Designing a nanobody against a Leptospira MaoC-like protein

The target is a MaoC-like protein from Leptospira, or possibly one domain of it. The site the nanobody covers is made mostly of loops, with hydrophobic side chains set among lysines and other polar residues.

Target sequence: MKENDAFEEEVIFSQEDVRKYADMSGDYNPIHFDSEYTKKTIFKFPIMHGLIGASAFSRILGTIFPGEGTIYRKQSLNFIQPMFVEQKYKVILKIMEIDSIKGSARIETKIINLEGSVVLSGEAIVYNEKFKFG

Starting nanobody: QVQLQESGGGLVQAGGSLRLSCAASGSISGIQIYGWYRQAPGKLRELVAAILNSGTTNYADSVKGRFTISRDNAKNTVYLQMNSLKAEDTAVYYCNAAKLFWGDPKEYWGQGTQVTVSS

Computed backbone of the complex, before any changes:
């Protein structure tokens, strides 16, 4: 793996995913569930928990790119636009910098909508033996 | 700046139909949601229907099964098909659009179009 290598994947989240996240985290804020509540807001629909979108970064880093053996060191997140269930998004990861002595990488992590606008941005610093010299 | 221009309002007999149109122009990039609201005299403005860019829709209970919101992306136009109209549907109908940015959400309104349902 080398600097400027990138990975992208289409994702769609479901209301079941939202329910599972709430069951695990305890975050039952009605903004994520209650249709009548959200009709009275500028959103007009329930919105996803922002961290559900970010969970795609964790999955991809740990299972695909760079994959098995990845240890999360840091993650920054900028929540730019709300995300909605049953809507297509594209998750994009790009290796920006590799420290081959330490075995670490700085990876740009972002999610864009169908129109190409960024809805979630940030950066991960991860460790994996794959980034080390030989 | 976004401009929203409603059309298609008017006088209609109960049981009849109307189709409202809302043409969006200006800096429309980044709009994620369109909606129709209505306001009868002496009442609060209420959401009638909304549509996401994905095509997902949401309706007020009072209009479910009778009204349909739809969107023509090529024309940047949102429609409200209103069937089986009742006297209670008499109101000014407003087109609404939103750019939902967490730090600086923006909401845009049309001037409204009158719908009057006579018995």
């Amino acid at each position: 793996m080398k600097e400027n290598d990138a990975f992208e994947e289409e994702v769609i989240f479901s209301q079941e995913d939202v329910r599972k996240y709430a069951d695990m985290s305890g975050d039952y804020n009605p903004i994520h569930f209650d249709s009548e509540y959200t009709k009275k807001t500028i959103f007009k629909f329930p919105i996803m928990h922002g961290l559900i979108g970010a969970s795609a970064f964790s999955r991809i880093l740990g299972t695909i790119f760079p994959g098995e053996g990845t240890i999360y060191r840091k993650q920054s997140l900028n929540f730019i636009q709300p995300m909605f269930v049953e809507q297509k998004y594209k998750v994009i990861l790009k290796i920006m910098e590799i420290d081959s002595i330490k075995g670490s990488a700085r990876i740009e992590t972002k999610i864009i909508n169908l129109e190409g606008s960024v809805v979630l941005s940030g950066e991960a610093i991860v460790y994996n033996e794959k980034f080390k010299f030989g | 700046q976004v401009q929203l221009q409603e059309s298609g309002g008017g006088l209609v007999q109960a049981g009849g139909s109307l189709r409202l149109s809302c043409a969006a122009s200006g800096s429309i990039s980044g709009i994620q949601i369109y909606g129709w609201y209505r306001q009868a005299p002496g009442k609060l403005r209420e959401l009638v229907a909304a549509i996401l860019n994905s095509g997902t829709t949401n309706y007020a209970d009072s209009v479910k099964g009778r009204f349909t919101i739809s969107r023509d992306n090529a024309k940047n136009t949102v429609y409200l098909q209103m069937n089986s109209l009742k006297a209670e549907d008499t109101a000014v109908y407003y087109c609404n659009a939103a750019k939902l940015f967490w730090g600086d959400p923006k909401e845009y309104w049309g001037q409204g179009t009158q719908v009057t349902v006579s018995s």

Numbering runs sequentially along each chain and follows no antibody scheme. All structures and binding effects here are computed, not measured, and may be mistaken.

In the starting model, the binder's CDR2 lies against target F45 and F84, while its CDR3 covers target I42, F43 and the stretch from F79 to P82. Target K44 meets binder Y37, L47 and A50, makes a hydrogen bond to binder N96 and forms a salt bridge with binder E107. Each round edits the working design, meaning the best nanobody so far.

Round 1 changes A to Y at position 50 in CDR2, where the alanine sits against target K44 and F45. The edit is predicted to be damaging and is dropped. The tyrosine keeps both neighbors, and CDR1 gains hydrogen bonds to target Q81 and S117, but binder Y37 and L47 lose their contacts. The ring probably needs more room than is available and pushes the framework away.

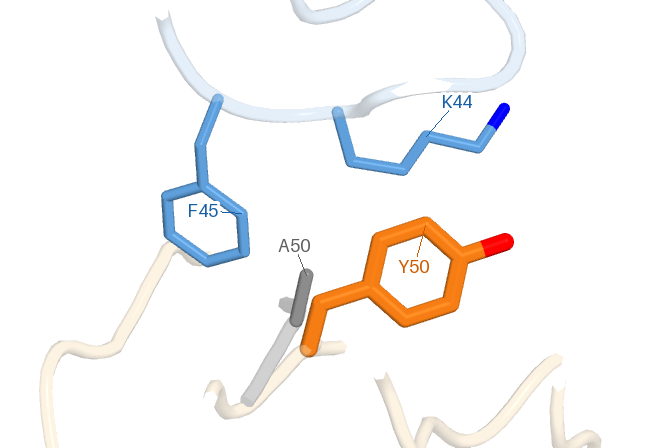
A to Y at position 50, with the old side chain in gray, the new one in orange and target K44 and F45 in blue. In every panel, a dashed line is a polar contact in that particular model; some don't hold up in repeat predictions, and the text doesn't count them.

Round 2 changes L to N at position 100 in CDR3. The leucine rests on a hydrophobic patch formed by target I42, F43, P82 and F84. The result is a predicted loss, so leucine stays. Asparagine finds no lasting contact, presumably because a short polar amide has little to offer this surface.

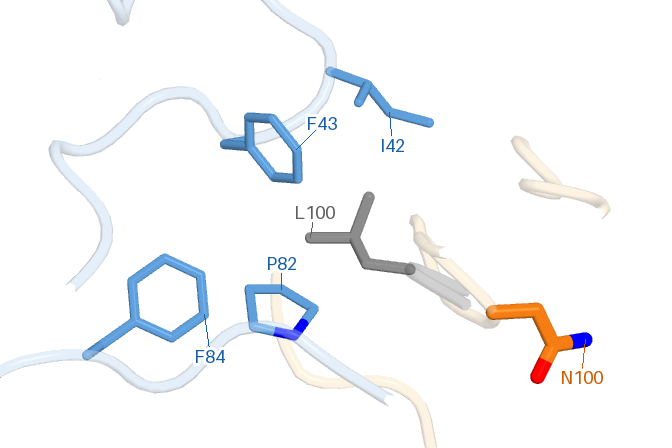
L to N at position 100, beside target I42, F43, P82 and F84.

Round 3 changes Y to F at position 59, a CDR2 residue whose backbone hydrogen bonds to target K39. The variant scores level with the working design and is not adopted. The bond survives, as expected for one that does not use the hydroxyl.

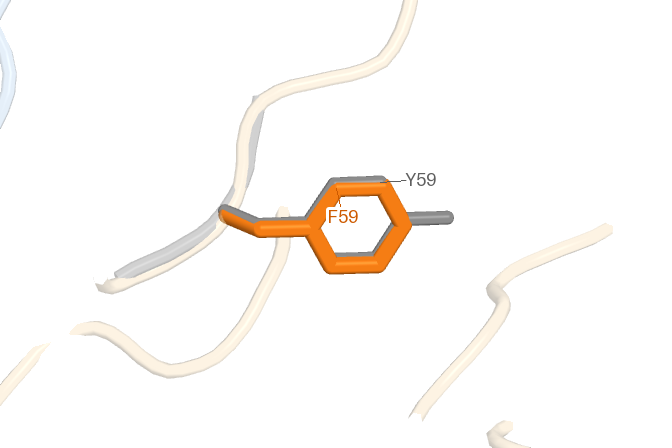
Y to F at position 59, with no target residue near enough to draw.

Round 4 changes T to R at position 56 in CDR2, where the threonine touches target F45. This is predicted to be advantageous, and R56 enters the working design. Arginine also lies against F45, while binder I33 loses contact with target F43. The longer chain may cover the ring better, or its charge may suit nearby target E86, but no salt bridge appears and the contacts leave the reason open.

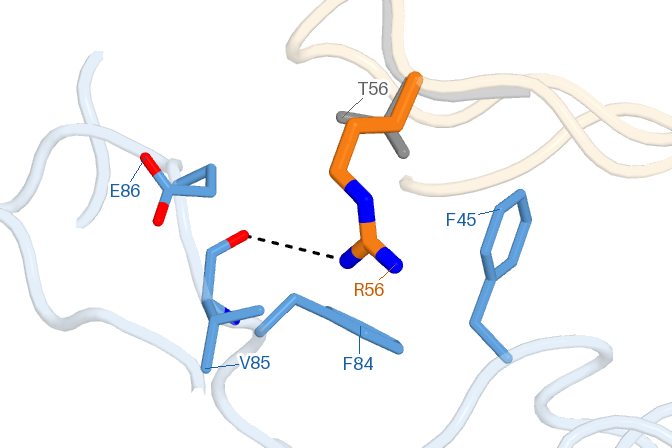
T to R at position 56, with target F45, F84, V85 and E86.

Round 5 changes W to Y at position 102 in CDR3. The tryptophan nestles among target F43, I47, F79, I80, Q81 and P82, and its backbone hydrogen bonds to that of I80. The edit is predicted to stabilize the complex and is carried forward. Tyrosine retains all these interactions, so they do not explain the gain, though a smaller ring may fit with less strain.

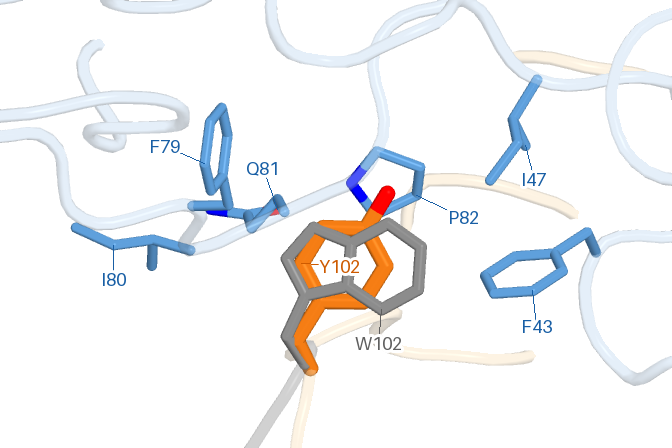
W to Y at position 102, among target F43, I47, F79, I80, Q81 and P82.

Round 6 changes L to I at position 52, where the CDR2 leucine spans target F45 and F84. The variant scores below the working design and is set aside. Isoleucine reaches the same rings, and binder I33 regains target F43. With hydrophobicity much the same, shape is the likely cause: branching next to the backbone may fit less well here.

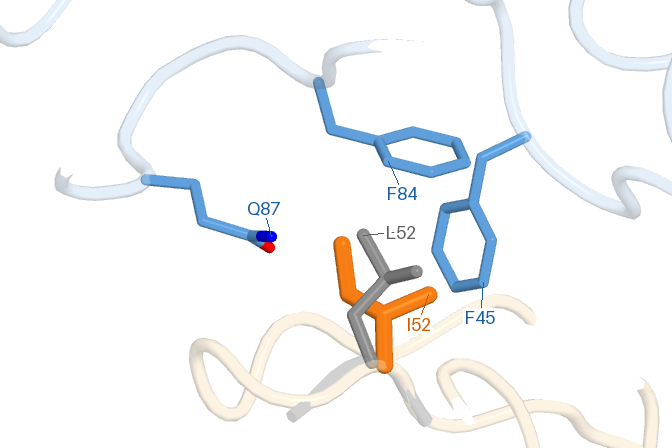
L to I at position 52, near target F45, F84 and Q87.

Round 7 makes two CDR1 edits, Q to D at position 32 and I to V at position 33. The glutamine hydrogen bonds to target Q81, and the isoleucine lies against target K44 and F45. The pair is predicted to be tolerated, without a gain, and is not kept. Aspartate only grazes Q81, while valine holds the isoleucine's contacts. Either both edits matter little or their effects cancel.

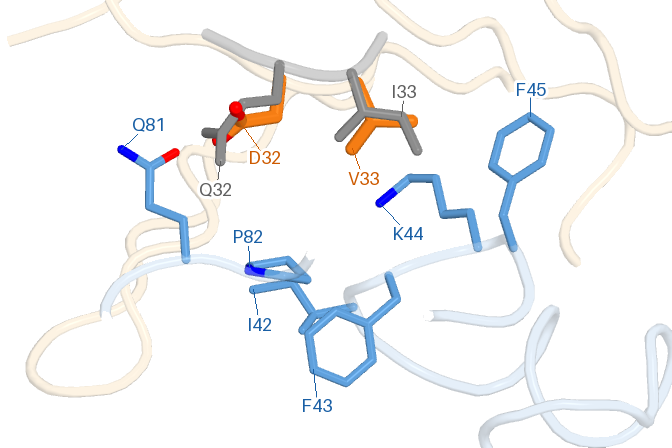
Q to D at position 32 and I to V at position 33, with target I42 through F45, Q81 and P82.

Round 8 changes F to N at position 101 in CDR3, whose ring leans on target I80 and Q81. The effect is computed to be neutral, and phenylalanine remains. Asparagine gives up I80 but stays against Q81 and hydrogen bonds to it, which may be a roughly even trade.

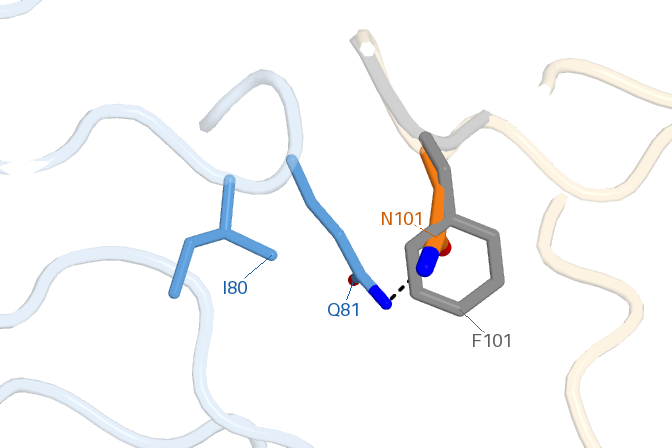
F to N at position 101, next to target I80 and Q81.

Round 9 combines F to N at position 101 with Y to F at position 102. Binder F101 touches target I80 and Q81, and binder Y102 meets target F43, I47 and F79 through P82. The variant scores about the same as the working design, which stands. The asparagine again hydrogen bonds to Q81, and the new phenylalanine keeps the tyrosine's interactions. Since the edit at 101 is neutral alone, the hydroxyl at 102 seems dispensable.

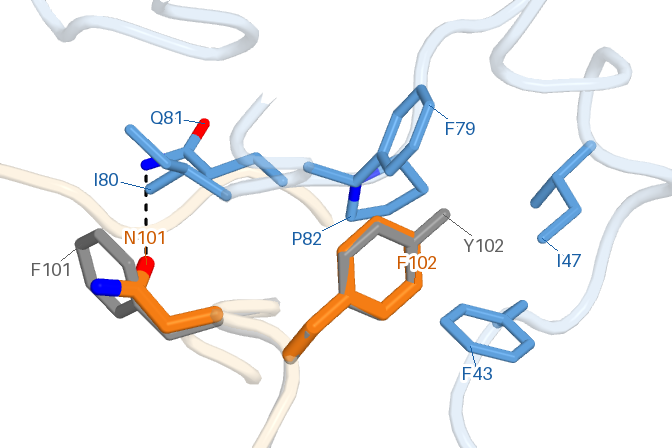
F to N at position 101 and Y to F at position 102, with target F43, I47 and F79 through P82.

Round 10 changes N to F at position 58 in CDR2 and L to F at position 100. The asparagine touches target K39 and F45 and hydrogen bonds to the backbone of target K44; the leucine covers target I42, F43, P82 and F84. The outcome is a large predicted loss, and both edits are discarded. The rings keep the packing partners, but the bond to K44 disappears, as do the bond from binder Y59 to target K39 and the contact of binder Y102 with target F43. A lost polar anchor and added bulk could both contribute, and their shares cannot be separated.

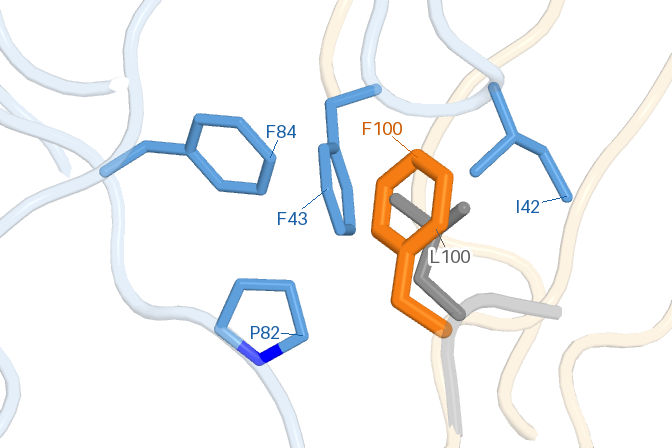
L to F at position 100, against target I42, F43, P82 and F84.

Round 11 changes D to N at position 104, a CDR3 residue with no persistent target contact. The edit is predicted to make little difference and is not retained. Asparagine does not engage the target either, so the charge here appears unimportant.

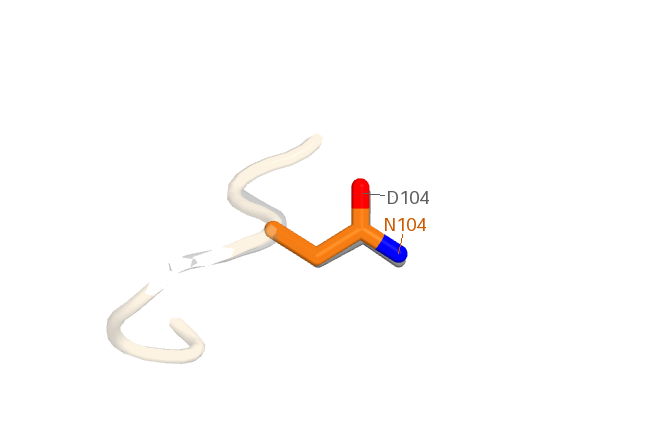
D to N at position 104, with no target residue close enough to show.

Round 12 changes I to V at position 33 and G to D at position 103 in CDR3. The isoleucine touches target K44 and F45, while the glycine has no regular partner on the target. Together they are computed to be favorable, and both join the working design. Valine keeps the same neighbors and aspartate gains none, so the contacts offer no explanation. Replacing glycine might steady the loop, but neither edit is tested alone, and the credit belongs to the pair.

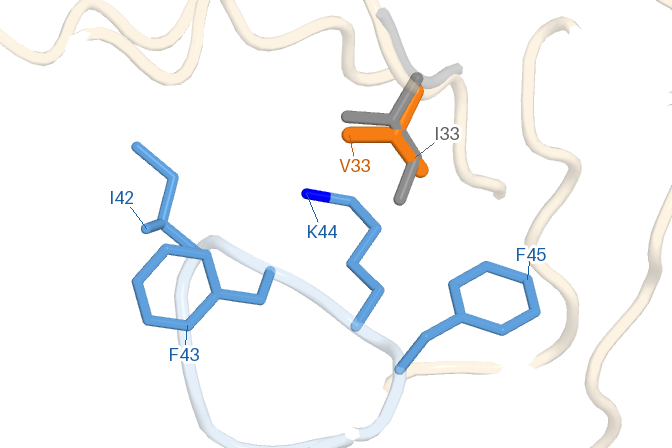
I to V at position 33, beside target I42, F43, K44 and F45.

Round 13 changes L to H at position 100, the leucine on target I42, F43, P82 and F84. This is predicted to destabilize the complex and is rejected. Histidine reaches the whole patch and adds a hydrogen bond to the backbone of I42. That bond apparently does not repay the cost of putting a flat, polar ring on a greasy surface.

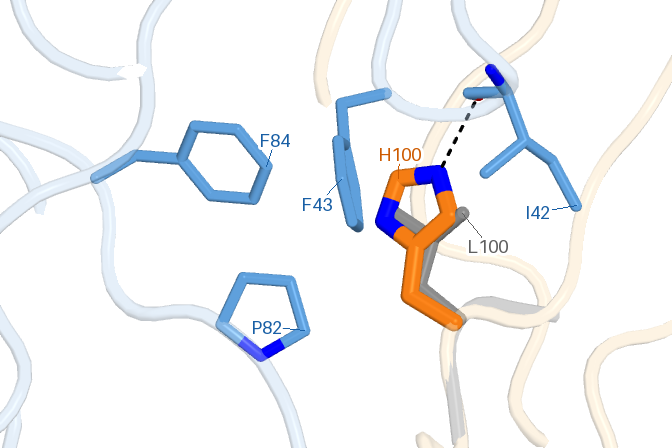
L to H at position 100, with target I42, F43, P82 and F84.

Round 14 changes L to F at position 52, where leucine contacts target F45 and F84. The edit is computed to be unfavorable, so leucine is retained. The ring additionally reaches target K44, but binder V33 and A50 come away from target F45, and binder N58 from target K39. It seems to extend its own reach by crowding out its neighbors.

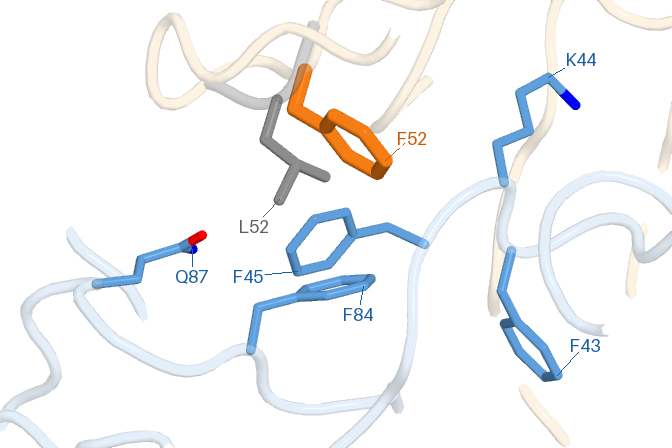
L to F at position 52, near target F43, K44, F45, F84 and Q87.

Round 15 changes L to V at position 100, whose leucine bridges target I42 and F43 to target P82 and F84. The variant scores below the working design and is dropped. Valine keeps the rest of the patch but misses F84, suggesting that length matters here as well as hydrophobicity.

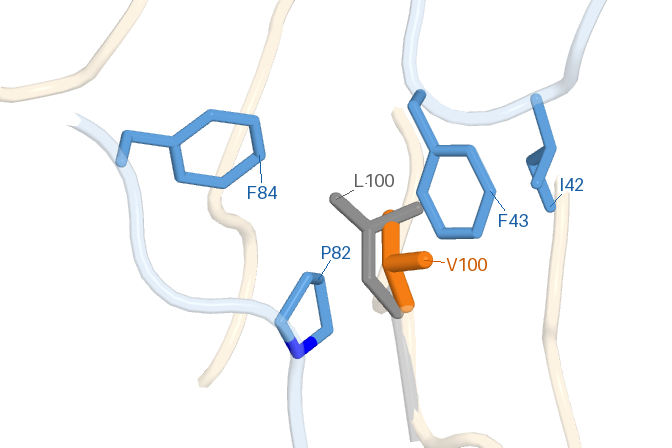
L to V at position 100, shown with target I42, F43, P82 and F84.

Round 16 changes I to V at position 31 in CDR1 and F to N at position 101. The isoleucine has no stable target contact, and the phenylalanine lies on target I80 and Q81. The pair is predicted to be tolerated but no better, and neither edit is taken up. Valine also stays clear of the target, while asparagine again seems to offset the loss of I80 with a hydrogen bond to Q81.

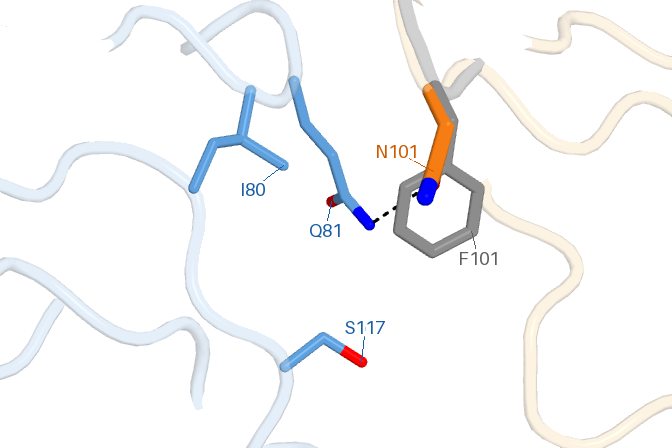
F to N at position 101, with target I80, Q81 and S117.

Round 17 changes Y to F at position 102. In the current model the tyrosine touches target F43 and F79 through P82, with its backbone bonded to that of I80. There is no clear predicted gain or loss, and tyrosine stays. Phenylalanine preserves these interactions and also touches target I47, again suggesting that the ring and backbone do the work.

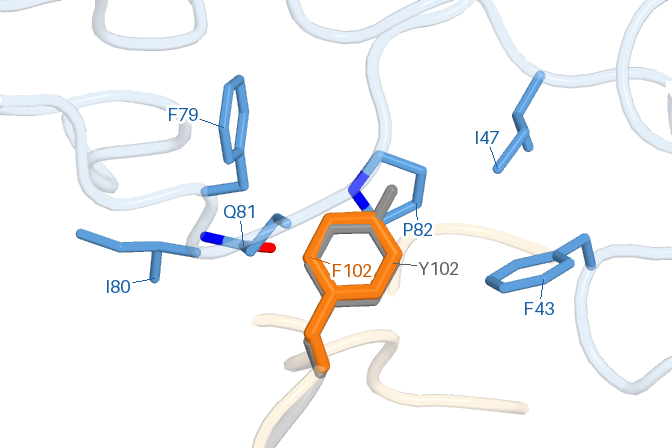
Y to F at position 102, among target F43, I47, F79, I80, Q81 and P82.

The best design overall is the one from round 12. It carries I to V at position 33, T to R at position 56, W to Y at position 102 and G to D at position 103. It scores far above the starting nanobody, and its interface is predicted with confidence.

Final nanobody: QVQLQESGGGLVQAGGSLRLSCAASGSISGIQVYGWYRQAPGKLRELVAAILNSGRTNYADSVKGRFTISRDNAKNTVYLQMNSLKAEDTAVYYCNAAKLFYDDPKEYWGQGTQVTVSS

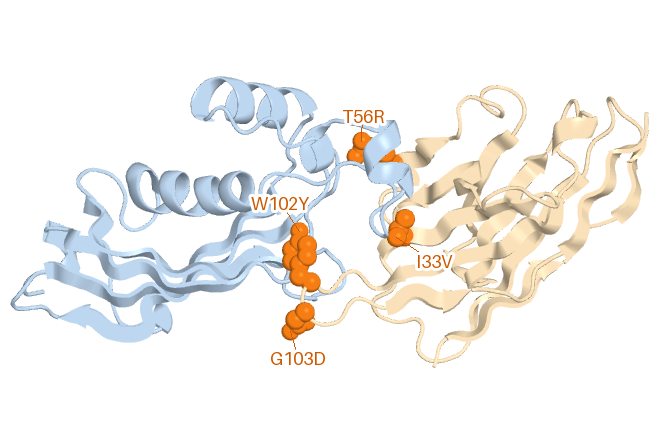
The whole final complex, with the target in pale blue, the binder in pale orange and the side chains that differ from the start as orange spheres.

The predictions favor a binder that fits closely over the target's I42 to F45 and F79 to F84 stretches. Leucine is the best of the residues tried at binder position 100, on the patch where these stretches meet, and at position 52, across target F45 and F84. Binder position 102 favors a single aromatic ring, with tyrosine ahead of tryptophan and phenylalanine about equal to tyrosine. Arginine is preferred to threonine at 56, and V33 with D103 is favored as a pair. Binder N58, N96 and E107 supply polar contacts to target K44 in both the starting and final models, although none is tested on its own.

Binder positions 31, 59, 101 and 104 accept the substitutions tried with little predicted effect. The predictions argue against large rings at 50 and 52, isoleucine at 52, polar or shorter side chains at 100, and above all phenylalanines at 58 and 100 together. On this target they favor side chains that fill their own space while leaving their neighbors seated.